Biochemist: The site on our target, a BRO-N domain-containing protein from Lactobacillus iners, mixes greasy side chains with charged ones. A binder has to cover the first without stranding the second away from water.

The target sequence is MENIESGVQTLYFEYNRIQMIAIGSSPYFNLEDVCEILKIKDTKRAKARLDEQGVCDVMTFTPSGFQKKDFISETNLYRLIFKSHRLENIKFAVWMTSEVLPIFTRNKVIKKLIRDLEELRTNDLEKLKERNSLK

The starting 73-residue minibinder is SNIERTTYTINAEGNILDITIEEDKDTKIVIVTILVKRPSGSLLMIKFFFPPAPDGSTAEKAKKIVERIKAEQ

Structure prediction before any mutation:
């Protein structure tokens, strides 16, 4: 069950926000945020070239309410980076593999912290759904 | 502003975590911010947004999670 308000972590690369969500043990990244960092203007065209199995919709809270946002797999992220042919975008790939992914894959303390906080959020949402259904 | 803020520092295998738990007392929205200082000096920020919990206990439970993990270090 997708959580429309949960699971999204915010990462910063050179003062640019990038939203991330963990699906199972796999990271997924907000496509619009990635395209902004990579200087890709046509997000729809970029999405069409990706592996569809590595694209998912996540309900995301925005100032205008809940909206579906596309999130892409790590594999699709690297496809975009290397197809861009921008040398500067290699810096993003290096940052992701050296600074970001080890946090989520190798640091036991951070993994437990993230897991426990996400479990808390999931439990709160379950209780909210139960309360609303009893009305 | 009516924000309650609590901050923790944890050494996580050489990464320094500054964890801030903020509760808006009016909306009961809770935000947990984890600022990760990598050994390289790089900084990453992870944010969790919690909707208003039905029982209003989110901030207390988040603090207990962080305190338990800190005590295990």

Structural biologist: All structures and binding effects here are predicted by computation, not measured at the bench. The binder lays a four-stranded sheet and a helix against the target's helices and a short strand. Each candidate modifies the reference, the best design so far, and is compared with it.

Biochemist: Say we put S42M+L44I+F49W into the binder. Gain, loss, or no real change?

Structural biologist: No real change is predicted. On the binder's fourth strand, Met42 rests against target Glu99 as serine does. Ile44 keeps target Val100 and trades Trp95 for Glu99 and Ile103, while Trp49 lacks the backbone hydrogen bond to target Arg121. The starting design remains the reference.

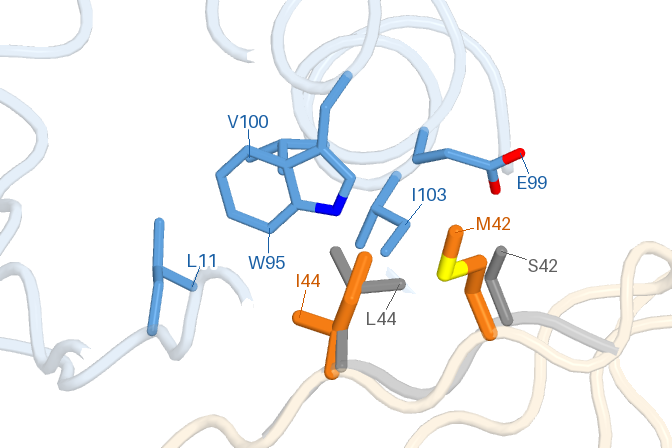
L44I and S42M near target Trp95, Glu99, Val100 and Ile103, with old side chains gray, new ones orange and target residues blue. Throughout, dashed lines are the polar contacts of just the one model drawn; only those that persist from model to model count as bonds in the text.

Biochemist: Evaluate D55Y: better binder, worse, or equivalent?

Structural biologist: Equivalent, by prediction. This loop aspartate only grazes target Lys127. Tyrosine lies against it, but such peripheral contact seems worth little, so the reference stands.

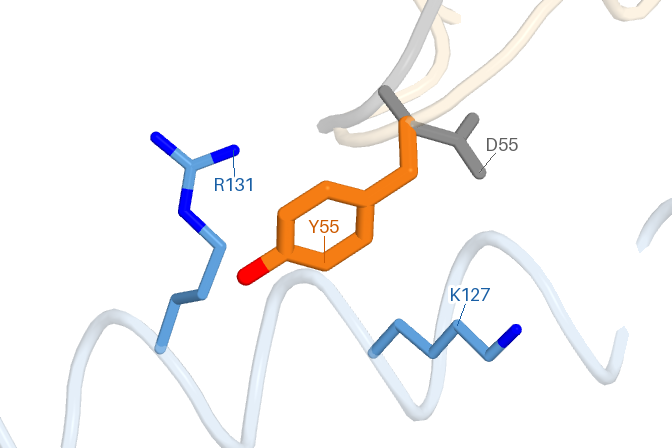
D55Y with target Lys127 and Arg131.

Biochemist: Is L44R+K47R+D55S a gain or a loss, in your view?

Structural biologist: A predicted loss. Arg44 abandons target Trp95 and Val100, hydrogen-bonding to Gln9 and lying against Leu11, Ile103 and Phe104. Arg47 pairs its backbone with target Gly7 and Val8, and Ser55 has no lasting contact. A charge among hydrophobic residues is a plausible culprit, though untested alone.

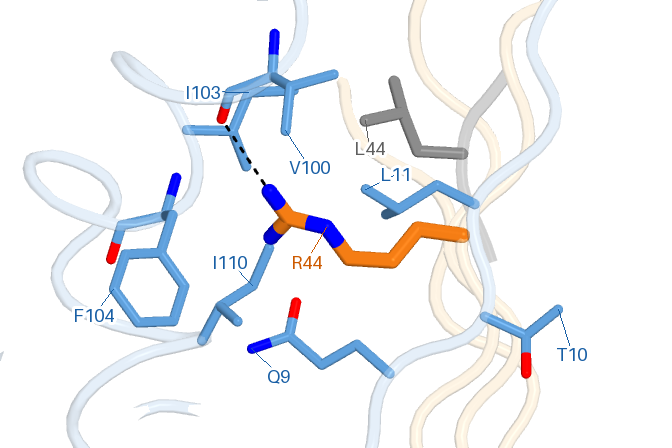
L44R with target Gln9, Leu11, Val100, Ile103 and Phe104.

Biochemist: Will the target be bound less tightly after E13R?

Structural biologist: No, about equally tightly in the model. This loop residue moves from target Asn107 to Lys108, placing like charges together. Nearby water may soften the repulsion. We keep the reference.

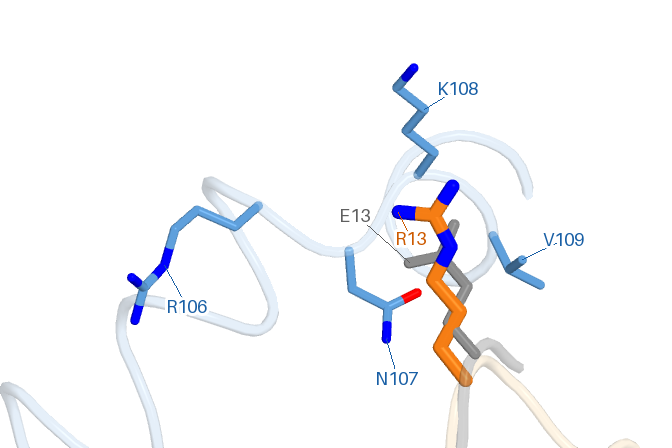
E13R with target Asn107 and Lys108.

Biochemist: Suppose we build in N15Y+S40D+F48R. What happens to binding?

Structural biologist: A loss is predicted. Tyr15, on the second strand, reaches target Ile103, but Asp40 gives up serine's hydrogen bond to target Glu99. Arg48 loses the ring's hold on target Gln9, Ile114, Leu117 and Glu118. Both new charges look ill suited: one near an acid, the other at a largely hydrophobic patch.

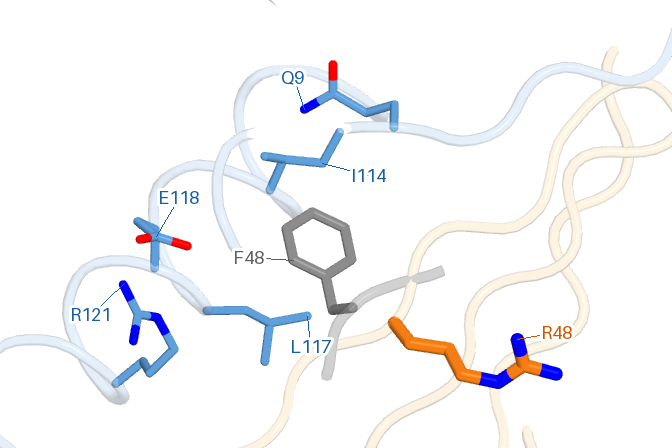
F48R with target Gln9, Ile114, Leu117 and Glu118.

Biochemist: Evaluate T6K+K47E+F50I.

Structural biologist: A better binder by prediction, and the new reference. Position 6 stays off the target, and 47 still only brushes its strand. Ile50 keeps target Leu120 and Arg121 but releases Leu117, which binder Val32 now covers. Binder Ile29 and Phe49 also reach target Pro63 and Phe61, respectively. A smaller residue at 50 may let the sheet settle, though no replacement can take sole credit.

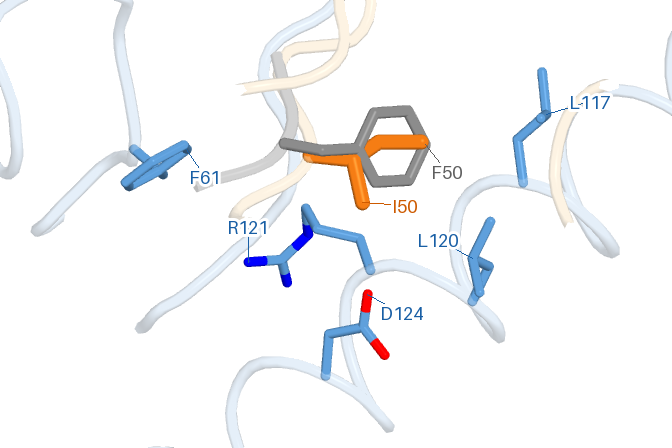
F50I with target Leu117, Leu120 and Arg121.

Biochemist: Would you call S40H+S42H+P51Y a gain or a loss?

Structural biologist: A loss, in the model. His42 hydrogen-bonds to target Glu99 as His40 lets go of it. In the loop after the fourth strand, Tyr51 retains target Leu128 but loses proline's contacts with Phe61 and Leu125, which may be the greater cost.

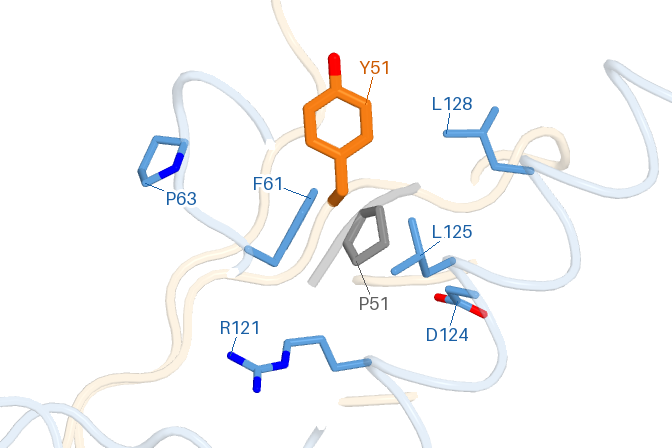
P51Y with target Phe61, Leu125 and Leu128.

Biochemist: Is the target held less tightly after I31T+S40N+F48M?

Structural biologist: No, more tightly by prediction, so this becomes the reference. Position 31 stays clear of the target. Asn40 hardly meets target Glu99, whose hydrogen bond passes to binder Ser42. Met48 keeps target Gln9, Ile114 and Leu117, dropping Glu118, and binder Ile46 gains target Leu11. Flexible, nonpolar methionine may fit this patch better, but its contribution isn't isolated.

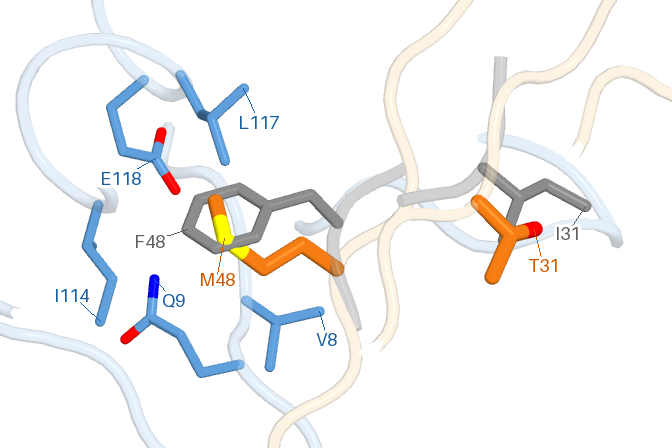
F48M and I31T, with target Gln9, Ile114, Leu117 and Glu118.

Biochemist: Say we introduce N40D+I46V+E47T. Gain, loss, or neither?

Structural biologist: A large predicted loss. The shorter Val46 keeps target Phe104 but misses Gln9 and Leu11. In the current reference, Glu47 pairs its backbone with target Thr10 and hydrogen-bonds to Tyr12; Thr47 does neither. Asp40 finds no partner, and binder Ser42 loses target Glu99. The fourth strand seems to loosen at several points.

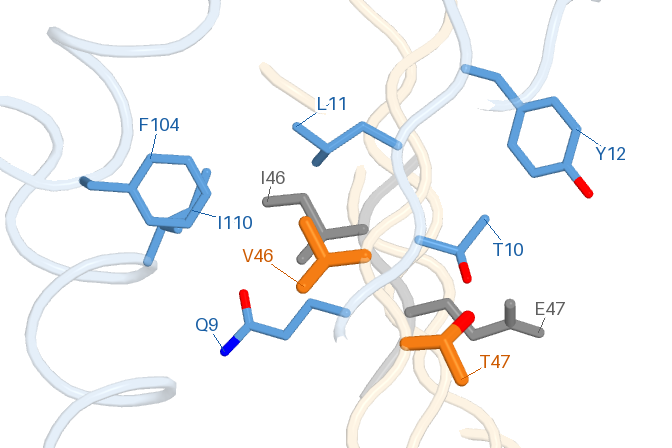
I46V and E47T with target Gln9, Thr10, Leu11, Tyr12 and Phe104.

Biochemist: How does V32M rate: better, worse, or equivalent?

Structural biologist: Equivalent, as computed. Either side chain on the third strand meets target Leu117, while binder Ile19 loses target Leu113. Extra length apparently buys nothing, and valine stays.

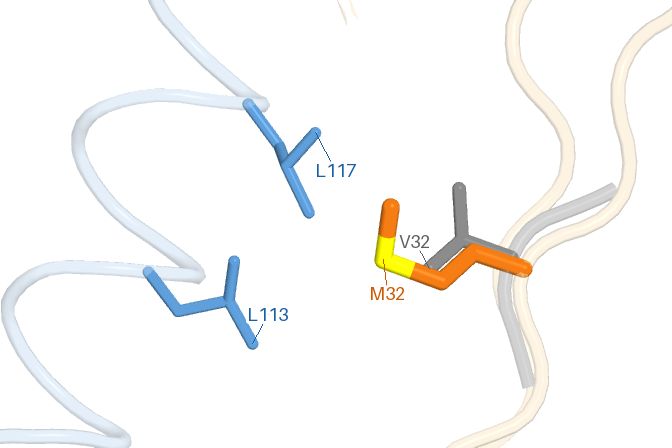
V32M with target Leu113 and Leu117.

Biochemist: Do you expect a gain or a loss from R38K+F49R+K61Q?

Structural biologist: I expect a loss. Lys38 preserves the third strand's salt bridge to target Glu99. Arg49 exchanges packing on target Phe61 and Pro63 for a backbone hydrogen bond to Arg121. On the binder's helix, Gln61 keeps target Leu120 but forfeits a salt bridge to Asp124. Losing the ring at 49 may matter most, though the effects are entangled.

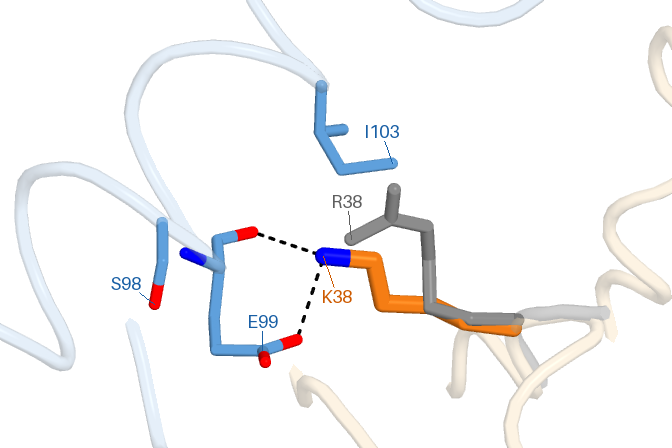
R38K with target Ser98, Glu99 and Ile103.

Biochemist: Will I50R loosen the hold on the target?

Structural biologist: Yes, the predicted hold is far weaker. Isoleucine lies against target Arg121, whereas arginine merely skims Glu5. The binder shifts, pulling its Ile29 off target Phe61 and Pro63, and its Val32 off Leu117. A long cation probably cannot fit between the target's leucines and its own arginine.

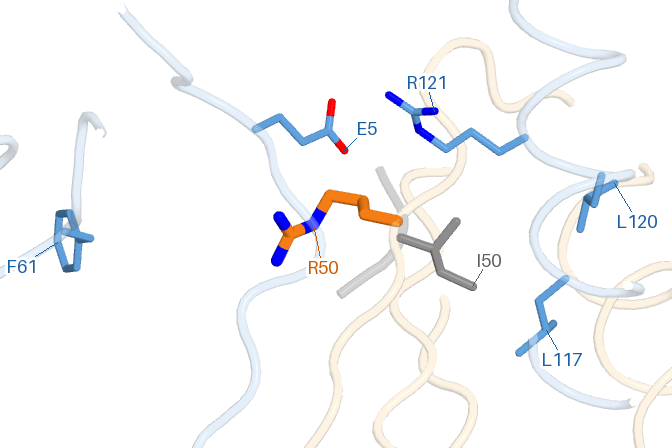
I50R with target Glu5, Leu117, Leu120 and Arg121.

Biochemist: Say we engineer in F49Y. Any change in binding?

Structural biologist: No real change is predicted. Both rings lie on target Phe61 and Pro63, so the hydroxyl seems tolerated without helping. Phenylalanine stays.

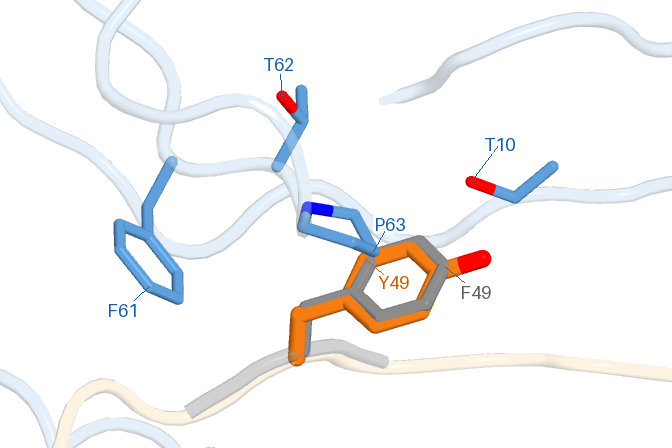
F49Y with target Phe61 and Pro63.

Biochemist: Evaluate P51A against the reference.

Structural biologist: A worse binder, by prediction. Alanine retains target Phe61 but loses Arg121 and Leu125, and distant binder Leu44 slips off target Trp95 and Val100. Proline probably supplies both a fitting surface and a stiff loop that positions the strand.

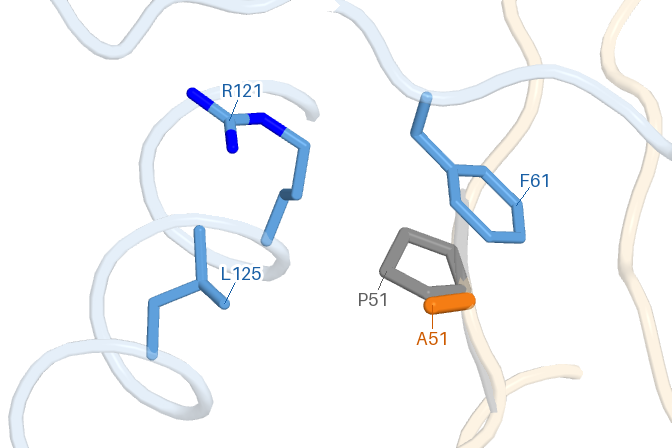
P51A with target Phe61, Arg121 and Leu125.

Biochemist: Is I10V+E47Q+F49M a gain or a loss, as you read it?

Structural biologist: A modelled loss. Position 10, on the first strand, has little contact to lose. Gln47 keeps the backbone pairing with target Thr10 but not the hydrogen bond to Tyr12. Met49 scarcely reaches target Phe61 and leaves Pro63. That suggests a carboxylate and a flat ring suit these spots, without separating their effects.

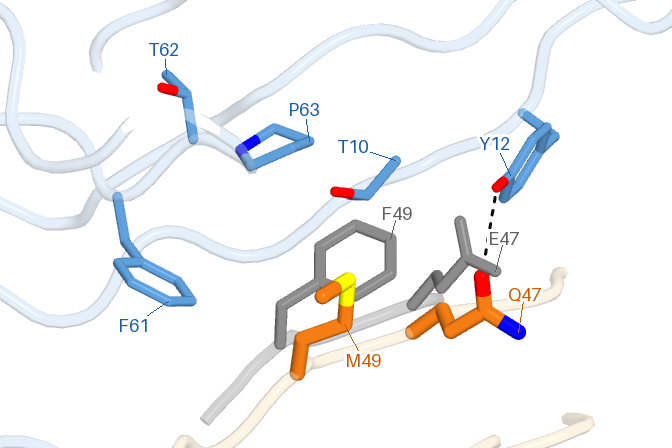
E47Q and F49M with target Thr10, Tyr12, Phe61 and Pro63.

Biochemist: Will binding be weaker after A12T+I50A+P51I?

Structural biologist: Yes, much weaker in the model. Thr12 still meets target Asn107 and Val109, as alanine does. Ala50 leaves target Arg121 for Ile4, and Ile51 moves onto Leu120 and Arg121, away from Phe61 and Leu125. Shrinking 50 while removing the proline seems to rearrange this end of the interface.

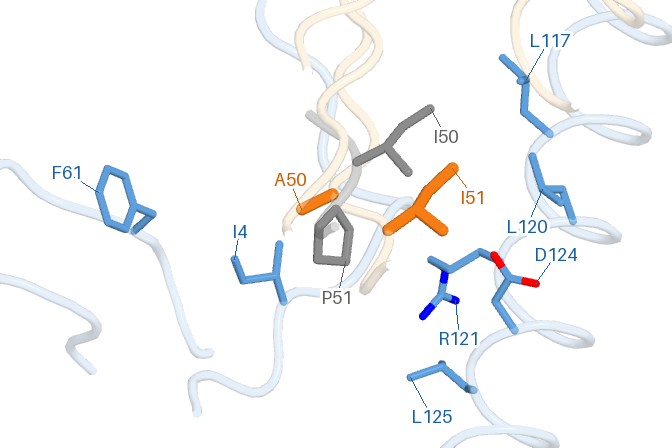
P51I and I50A with target Ile4, Phe61, Leu120, Arg121 and Leu125.

Biochemist: Suppose we add N15W+I34Y+M45Q. Gain, loss, or neither?

Structural biologist: A large predicted loss. Trp15 goes beyond asparagine's light touch to cover target Ile103, Asn107 and Ile110. Tyr34, on the third strand, extends from target Leu113 to Ile114 and Leu117. Gln45, however, loses methionine's packing on target Tyr12, and binder Met48 and Pro51 lose target Gln9 and Arg121, respectively. The added bulk may prop the sheet away.

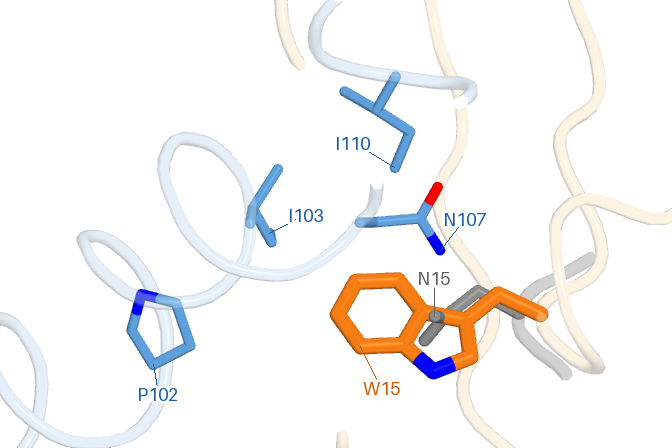
N15W with target Ile103, Asn107 and Ile110.

Biochemist: Evaluate I29A+S42G+P54Q: better, worse, or equivalent?

Structural biologist: Far worse, as computed. Ala29 cannot reach target Phe61 and Pro63, and Gly42 lacks the hydroxyl that bonds to target Glu99. Gln54 gains a hydrogen bond to target Arg131 but loses proline's contact with Leu128. Trimming side chains at both ends of the sheet plausibly outweighs that bond.

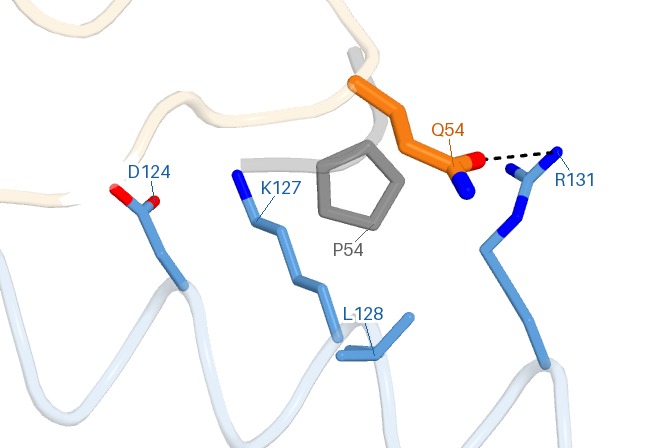
P54Q with target Leu128 and Arg131.

Biochemist: Would you judge K61Y a gain or a loss?

Structural biologist: A predicted gain, and the new reference. Tyrosine keeps the contact with target Leu120, giving up both the salt bridge to Asp124 and the like-charge approach to Lys127. Glutamine also removes that charge, in a losing combination, so the ring may add something by covering the leucine better. The contacts alone don't settle it.

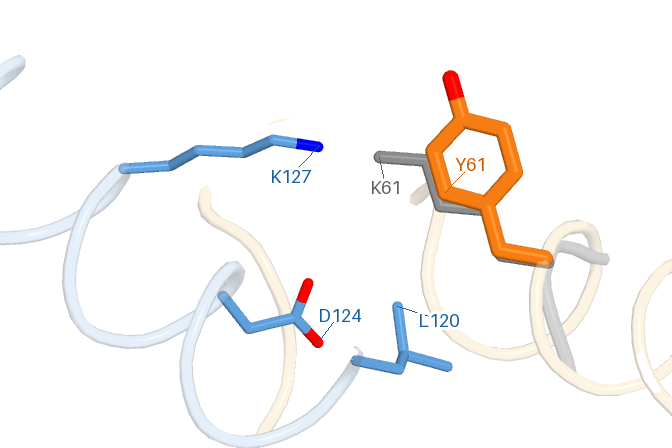
K61Y with target Leu120, Asp124 and Lys127.

Biochemist: Which design comes out best overall?

Structural biologist: That one, carrying T6K+I31T+S40N+K47E+F48M+F50I+K61Y. It is predicted to bind far better than the starting design, with a confidently modelled interface.

Its sequence is SNIERKTYTINAEGNILDITIEEDKDTKIVTVTILVKRPNGSLLMIEMFIPPAPDGSTAEYAKKIVERIKAEQ

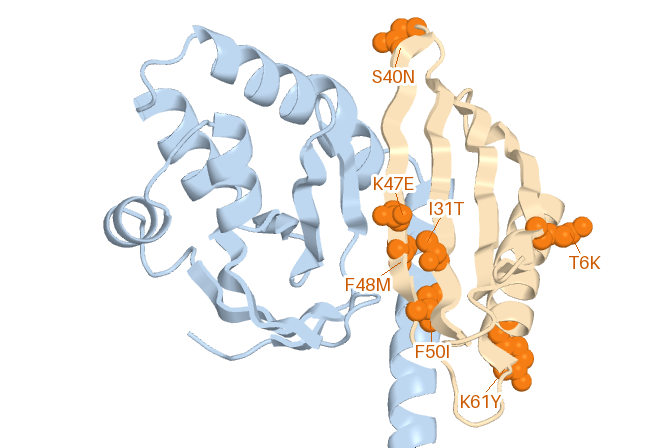
The final complex, with the target pale blue, the binder pale orange and side chains that differ from the start as orange spheres.

Biochemist: So what does this target want from a binder?

Structural biologist: The predictions favor a closely fitted, mostly nonpolar fourth strand. That means leucine or isoleucine at 44 near target Val100, Ile46 on target Leu11 and Phe104, Met48 on target Ile114 and Leu117, and Ile50 against target Leu120 and Arg121. Binder Ile29, an aromatic ring at 49 and Pro51 gather around target Phe61. Binder Ile19, Val32, Ile34 and Ile65 cover target Leu113 and Leu117, with Tyr61 on Leu120.

The favored polar residues have definite partners: binder Arg38 and Ser42 at target Glu99, and binder Glu47 at target Thr10 and Tyr12. Positions 13 and 55 seem forgiving.

The clearest things to avoid, tested singly, are arginine at 50 and alanine in place of Pro51. Combined replacements also argue, less firmly, against arginine at 44, 48 or 49, aspartate at 40, smaller side chains at 29 or 46, and bulky rings at 15 and 34 together.